Interviewer: The target is a YxeA family protein from Bacillales: MKKKIGWIIATSTALIAAAPLYYFITLSLYEPSEDLYHFPVPTHAKLVGDNEHGHQYDWSRASEENGIPYGFEMVLKANGWEKGEREGASVYYTKGDHTIDLMSTSKHLDILRVDR

The starting nanobody, numbered sequentially, is: EVQLVESGGGLVQPGGSLRLSCAASGFTSSDYKMSWVRQAPGKGLEWVATIILWVDITDYVDSVKGRFTISRDNAKKSLYLQMNSLRAEDTAVYYCAKREVIGTGVHVLYRGQGTLVTVSS

Folding the sequences together gives this model.
Amino acid sequence: MKKKIGWIIATSTALIAAAPLYYFITLSLYEPSEDLYHFPVPTHAKLVGDNEHGHQYDWSRASEENGIPYGFEMVLKANGWEKGEREGASVYYTKGDHTIDLMSTSKHLDILRVDR
Amino acid sequence: EVQLVESGGGLVQPGGSLRLSCAASGFTSSDYKMSWVRQAPGKGLEWVATIILWVDITDYVDSVKGRFTISRDNAKKSLYLQMNSLRAEDTAVYYCAKREVIGTGVHVLYRGQGTLVTVSS
Repeated sequence: MKKKIGWIIATSTALIAAAPLYYFITLSLYEPSEDLYHFPVPTHAKLVGDNEHGHQYDWSRASEENGIPYGFEMVLKANGWEKGEREGASVYYTKGDHTIDLMSTSKHLDILRVDR
Repeated sequence: EVQLVESGGGLVQPGGSLRLSCAASGFTSSDYKMSWVRQAPGKGLEWVATIILWVDITDYVDSVKGRFTISRDNAKKSLYLQMNSLRAEDTAVYYCAKREVIGTGVHVLYRGQGTLVTVSS
């Protein structure tokens, strides 16, 4: 009985501590882009296009079927970006007067400023 | 006022090709995004293809990837959908469509009357 209770407490404590660690690690995987109104961008994404409308990246975690990873959505929300409607690969995000069209396709990410 | 007129539909056998056209009065070079959507008999609207006019980025529903190509001609203010290797399940009324983003969650959709594509032996 006491040995089993000790394992339950230890396991529960580890699970509680894992949540802040996951959150902190997830935040570190993204950094704000000055040119995109401080929109979080995956640090591992490789910039392959940059024009007057936005940025294009190669990113191994980008998926058309599943969209962006949950951690990315969590970071966007934590930085004040409200998730809008989805249309194909596009998901719109807004913060203040700014609207971003975030397009996730297989291993590719497009982040466009659409509120100019 | 934006008006969209689709054309190019018809009857074609499986494996055949068609090229749909969309003439857009009121369409300007500053327009952001254009799409093709379709409605099969007894079904709702299905998104087919999109072009982001600013950067020529294209996107397709999985069922048409490799077979359909969306394109545009800014001089003629026209949008095209080249459909190759057509299948019976591609039978639908095809519409070209434009959306405008108005803040979060509200998007105005403009579409024309549509053009019928029938793929049958």

Designer: Every structure and outcome here is a computed prediction, with nothing measured in a lab.

Interviewer: In the binder's CDR3, Arg99 forms a salt bridge with target Glu87. Which way does Arg99Asn shift affinity?

Designer: Neither way; predicted affinity is about the same, so Arg99 stays. Asn99 hydrogen-bonds to target Tyr92, and the binder shifts, gaining packing on target Ala89, Met103 and Leu112. That may offset the lost bridge.

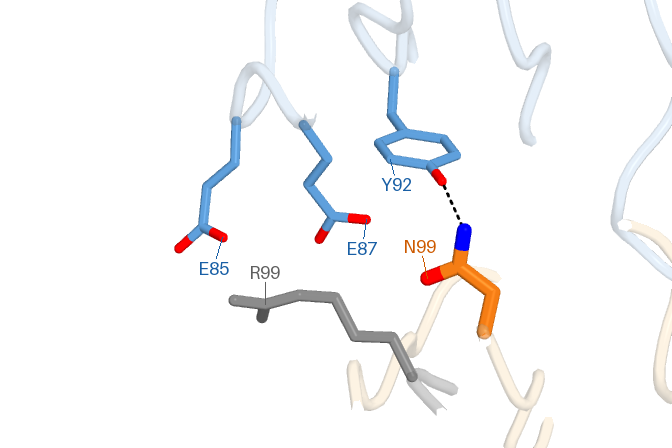
Arg99Asn beside target Glu85, Glu87 and Tyr92, with the old side chain gray, the new one orange and target residues blue. Here and below, any dashes link polar atoms that lie close in one sampled model; the discussion ignores those that don't recur across predictions.

Interviewer: Is Arg99Leu, replacing the same bridging arginine, an improvement?

Designer: No, it's a predicted step backward. No reliable pose emerges, so contacts cannot explain why.

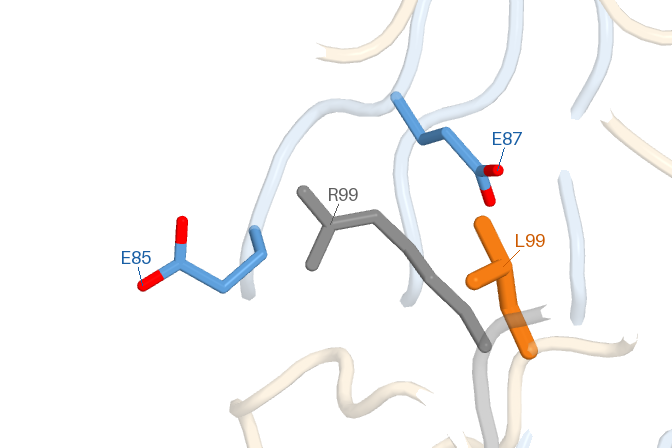
Arg99Leu beside target Glu85 and Glu87.

Interviewer: CDR3's His107 rests against target Glu85 and Tyr92. True or false: His107Ile strengthens binding.

Designer: True, modelled binding improves, making this the current lead. Ile107 keeps only the Tyr92 contact, and binder Ser35 gains a hydrogen bond to target Glu87. A nonpolar side chain may suit that aromatic ring better.

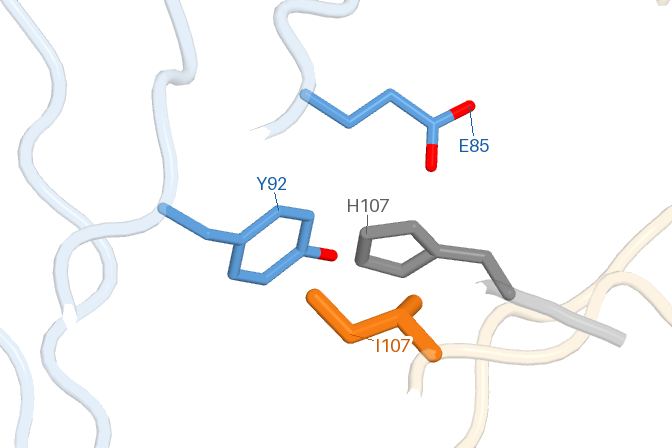
His107Ile beside target Glu85 and Tyr92.

Interviewer: Arg99 now bridges to both target Glu85 and Glu87. Where does Arg99Leu send affinity in this design?

Designer: Sharply downward in the prediction, with no dependable pose. This arrangement may rely on those salt bridges, which leucine cannot form.

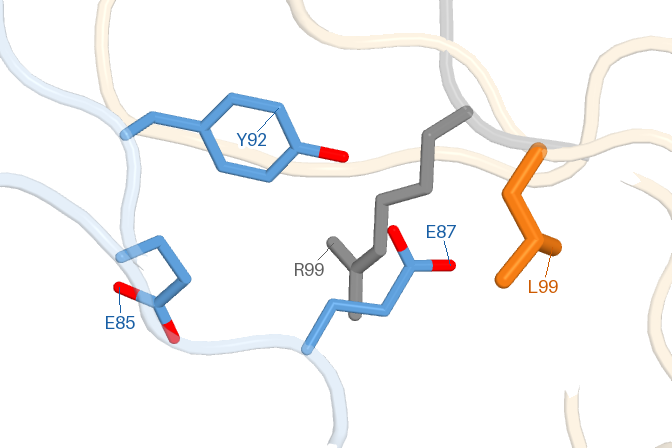
Arg99Leu beside target Glu85, Glu87 and Tyr92.

Interviewer: CDR1's Lys33 hydrogen-bonds to target Ser90 and Tyr92 and pairs with Asp101. Does Lys33Leu improve on the current lead?

Designer: No, it's predicted to be far worse, and the binder's placement becomes uncertain. Those polar partners probably need lysine's charged tip.

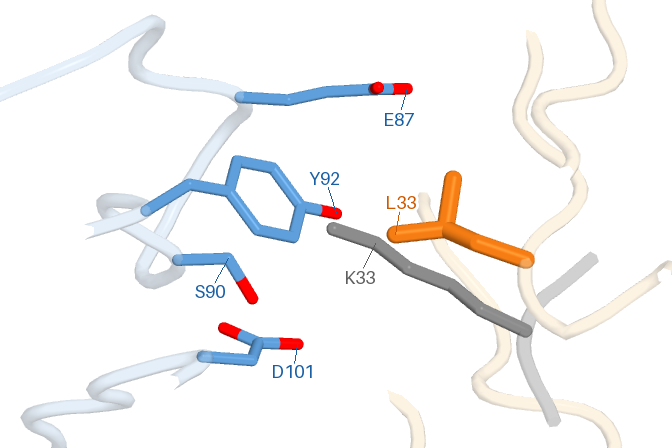
Lys33Leu beside target Glu87, Ser90, Tyr92 and Asp101.

Interviewer: CDR2's Asp59 hydrogen-bonds to the backbone of target Ala89, near the similarly charged Glu64. True or false: Asp59Glu strengthens binding.

Designer: True, computed binding improves, and the mutation is kept. In a shifted pose, Glu59 lies against target Met103, Thr105 and Asp110 and hydrogen-bonds to Thr105 and His108. Binder Trp47 and Thr50 also find new packing. One extra methylene seems to bring these partners within reach, outweighing any repulsion from Asp110.

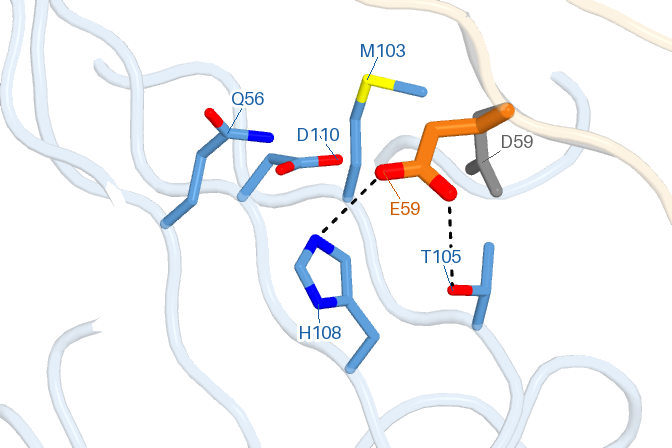
Asp59Glu beside target Met103, Thr105, His108 and Asp110, with the old binder laid onto the new pose.

Interviewer: CDR2's Ile52 sits on target Met103 and Leu112. Which direction does affinity take with Ile52Asn?

Designer: Downward, by prediction. The pose moves, and Asn52 only grazes target Asp101, Met103 and Leu112. A polar amide is probably a poor cover for two hydrophobic side chains.

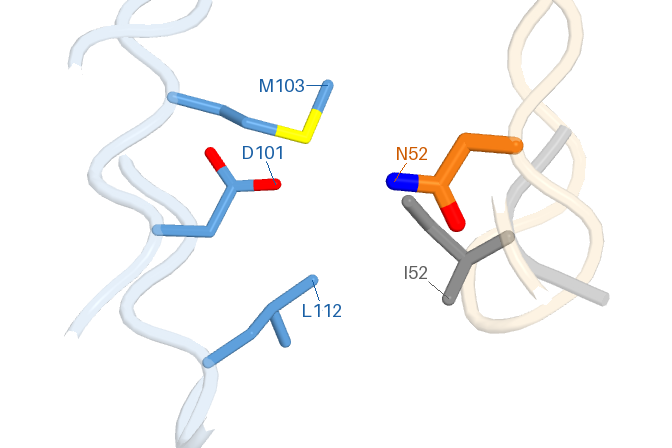
Ile52Asn beside target Asp101, Met103 and Leu112.

Interviewer: Arg99 still pairs with target Glu85 and Glu87. Is the Arg99Tyr design an improvement?

Designer: Yes, a large predicted improvement, and it becomes the current lead. Tyr99 packs against Glu87 and hydrogen-bonds to it, while binder Trp47 gains contact with target Glu64. With Glu59 in place, packing here may matter more than charge.

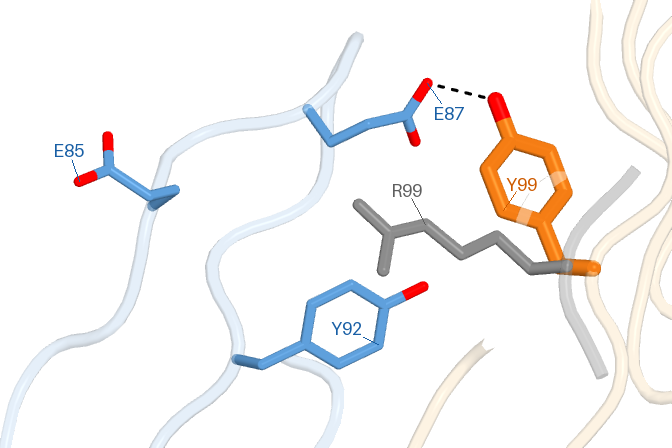
Arg99Tyr beside target Glu85, Glu87 and Tyr92.

Interviewer: CDR1's Ser29 has no consistent contact with the target. True or false: Ser29Glu strengthens binding.

Designer: False; expected binding is essentially unchanged, and serine stays. Glu29 finds no lasting partner either, which presumably explains it.

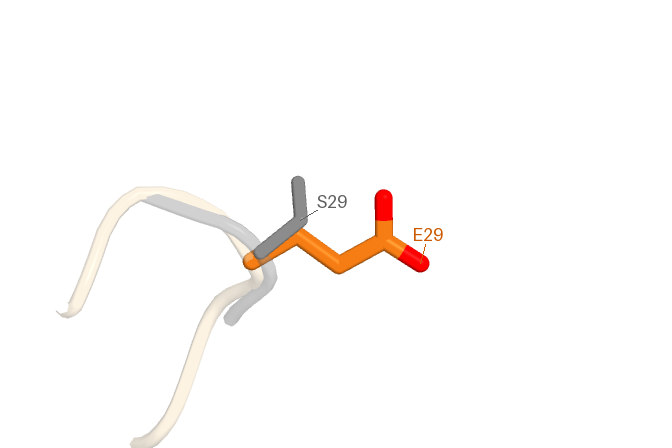
Ser29Glu, with no target residue close enough to draw.

Interviewer: Tyr99 has both packing and a hydrogen bond with target Glu87. How does Tyr99Leu move affinity?

Designer: In neither direction; the prediction is about level, and tyrosine stays. Leu99 rests on target Glu87 and Tyr92, and binder Ile102 gains a backbone hydrogen bond to target Arg116. Packing apparently suffices now. Since leucine fares badly in the earlier designs, its acceptance may depend on the pose that comes with Glu59.

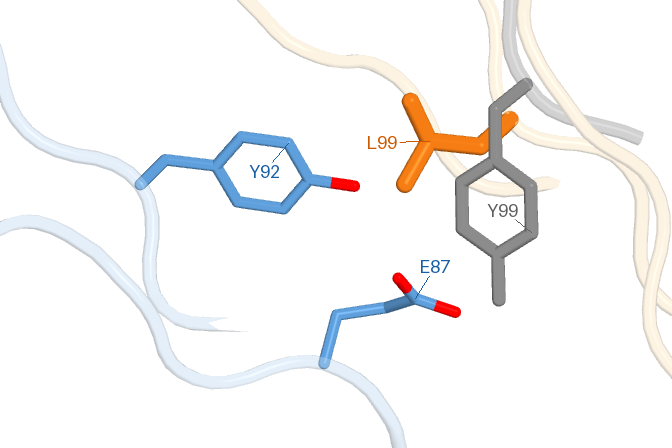
Tyr99Leu beside target Glu87 and Tyr92.

Interviewer: Glu59 hydrogen-bonds to target Thr105 and His108. With Tyr99 present, is Glu59Asp an improvement?

Designer: No, it's a large step backward in predicted binding. The pose shifts, Asp59 returns to target Ala89 and Glu64, and binder Lys33 loses its links to target Ser90 and Asp101. Side-chain length here appears to influence how the whole binder sits.

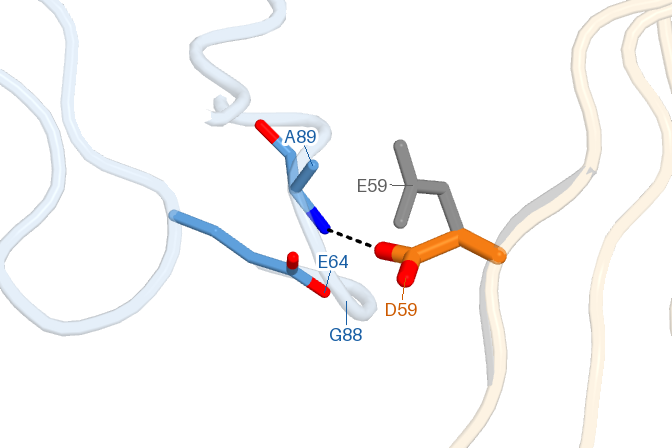
Glu59Asp beside target Glu64, Gly88 and Ala89, with the old binder laid onto the new pose.

Interviewer: CDR2's Ile57 leans on target Gln56 and Leu112. True or false: Ile57Gln strengthens binding.

Designer: False; modelled binding gets much weaker. Gln57 merely brushes target Gln56, His108 and Asp110, and binder Ile52 also loses Leu112. The two isoleucines probably cover that leucine together.

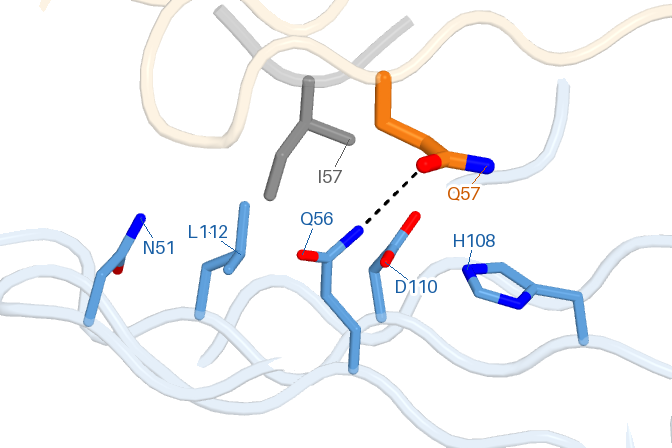
Ile57Gln beside target Gln56, His108, Asp110 and Leu112.

Interviewer: While bonding to target Thr105 and His108, Glu59 sits near the negative Asp110. Which way does Glu59His shift affinity?

Designer: Downward; predicted affinity drops. His59 keeps the packing and hydrogen-bonds to Asp110, but loses both of glutamate's hydrogen bonds. Those seem worth more than relief from the like charge.

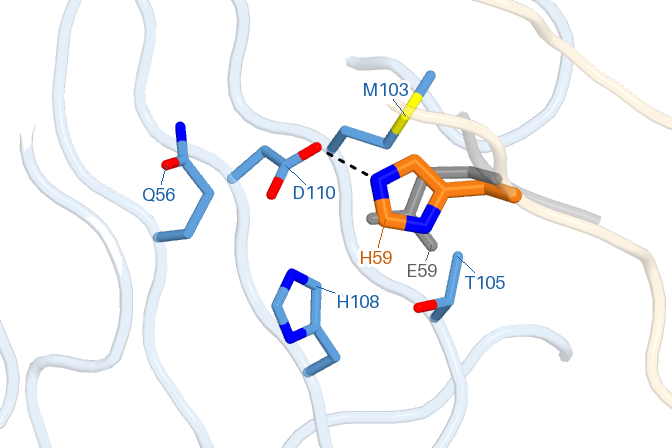
Glu59His beside target Met103, Thr105, His108 and Asp110.

Interviewer: CDR2's Val55 touches target Asn51 and His53. Does Val55Asn improve on the current lead?

Designer: No, it's computed to be far worse. Asn55 hardly reaches either residue, while binder Ile52 loses target Met103 and binder Ile57 loses target Leu112. Valine may help seat the whole loop.

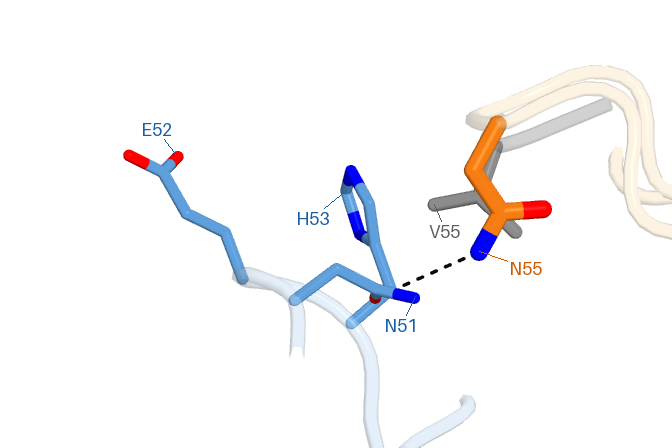
Val55Asn beside target Asn51, Glu52 and His53.

Interviewer: Lys33 now bridges to target Glu87 and Asp101, besides bonding to Ser90 and Tyr92. True or false: Lys33Met strengthens binding.

Designer: False; predicted binding is far weaker, with no trustworthy pose. Methionine resembles lysine in shape but lacks its charge and hydrogen-bond donors. Together with the leucine result, that points to the amino group as the important part.

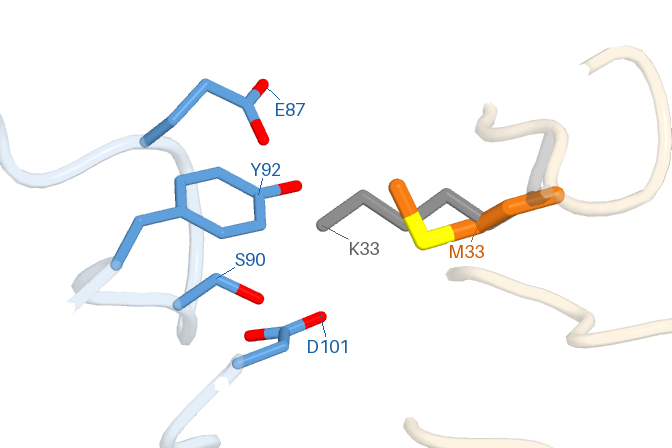
Lys33Met beside target Glu87, Ser90, Tyr92 and Asp101, with the variant laid onto the earlier design's pose.

Interviewer: Ile57 still packs against target Gln56 and Leu112. Where does Ile57Phe take affinity?

Designer: Steeply downward, as modelled. Phe57 settles on target Ala89, Met103 and Thr105 instead, the pose changes, and binder Lys33 loses its bridge to target Asp101. The ring may be too bulky for isoleucine's spot, so hydrophobicity alone seems insufficient.

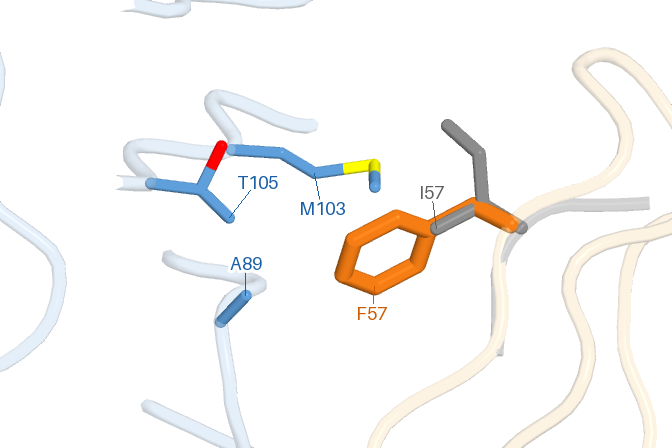
Ile57Phe beside target Ala89, Met103 and Thr105, with the old binder laid onto the new pose.

Interviewer: Which design ranks highest overall?

Designer: The one carrying His107Ile, Asp59Glu and Arg99Tyr. It is predicted to bind far better than the start, with a confidently modelled interface: EVQLVESGGGLVQPGGSLRLSCAASGFTSSDYKMSWVRQAPGKGLEWVATIILWVDITEYVDSVKGRFTISRDNAKKSLYLQMNSLRAEDTAVYYCAKYEVIGTGVIVLYRGQGTLVTVSS

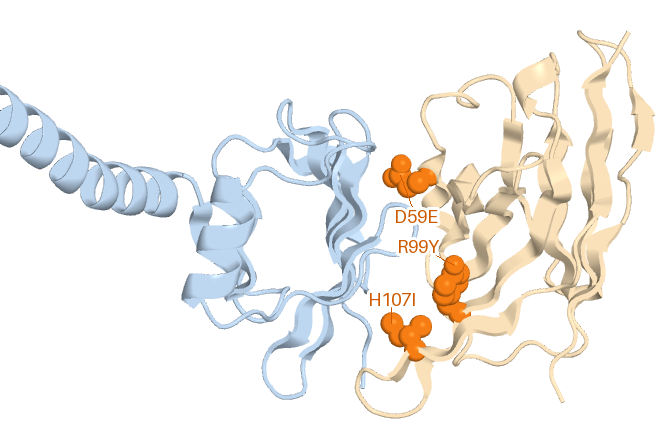
The final complex, with the target pale blue, the binder pale orange and side chains that differ from the start as orange spheres.

Interviewer: What does this target want from a binder?

Designer: The predictions favor two charged anchors on the binder. Lys33 sits among target Glu87, Ser90, Tyr92 and Asp101, and Glu59 is long enough to reach target Thr105 and His108. They also favor branched, nonpolar side chains in CDR2: Ile52 and Ile57 over target Met103, Leu112 and Gln56, and Val55 against target Asn51 and His53.

In CDR3, they favor Ile107 on target Tyr92 and, with Glu59 present, tyrosine or leucine at 99 against target Glu87. Binder Tyr32, Trp47, Thr50, Trp54 and Val101 also make contacts, but their alternatives are untested.

The predictions argue against nonpolar replacements for Lys33, aspartate or histidine at 59, polar amides at 52, 55 or 57, phenylalanine at 57, and leucine at 99 while Asp59 remains.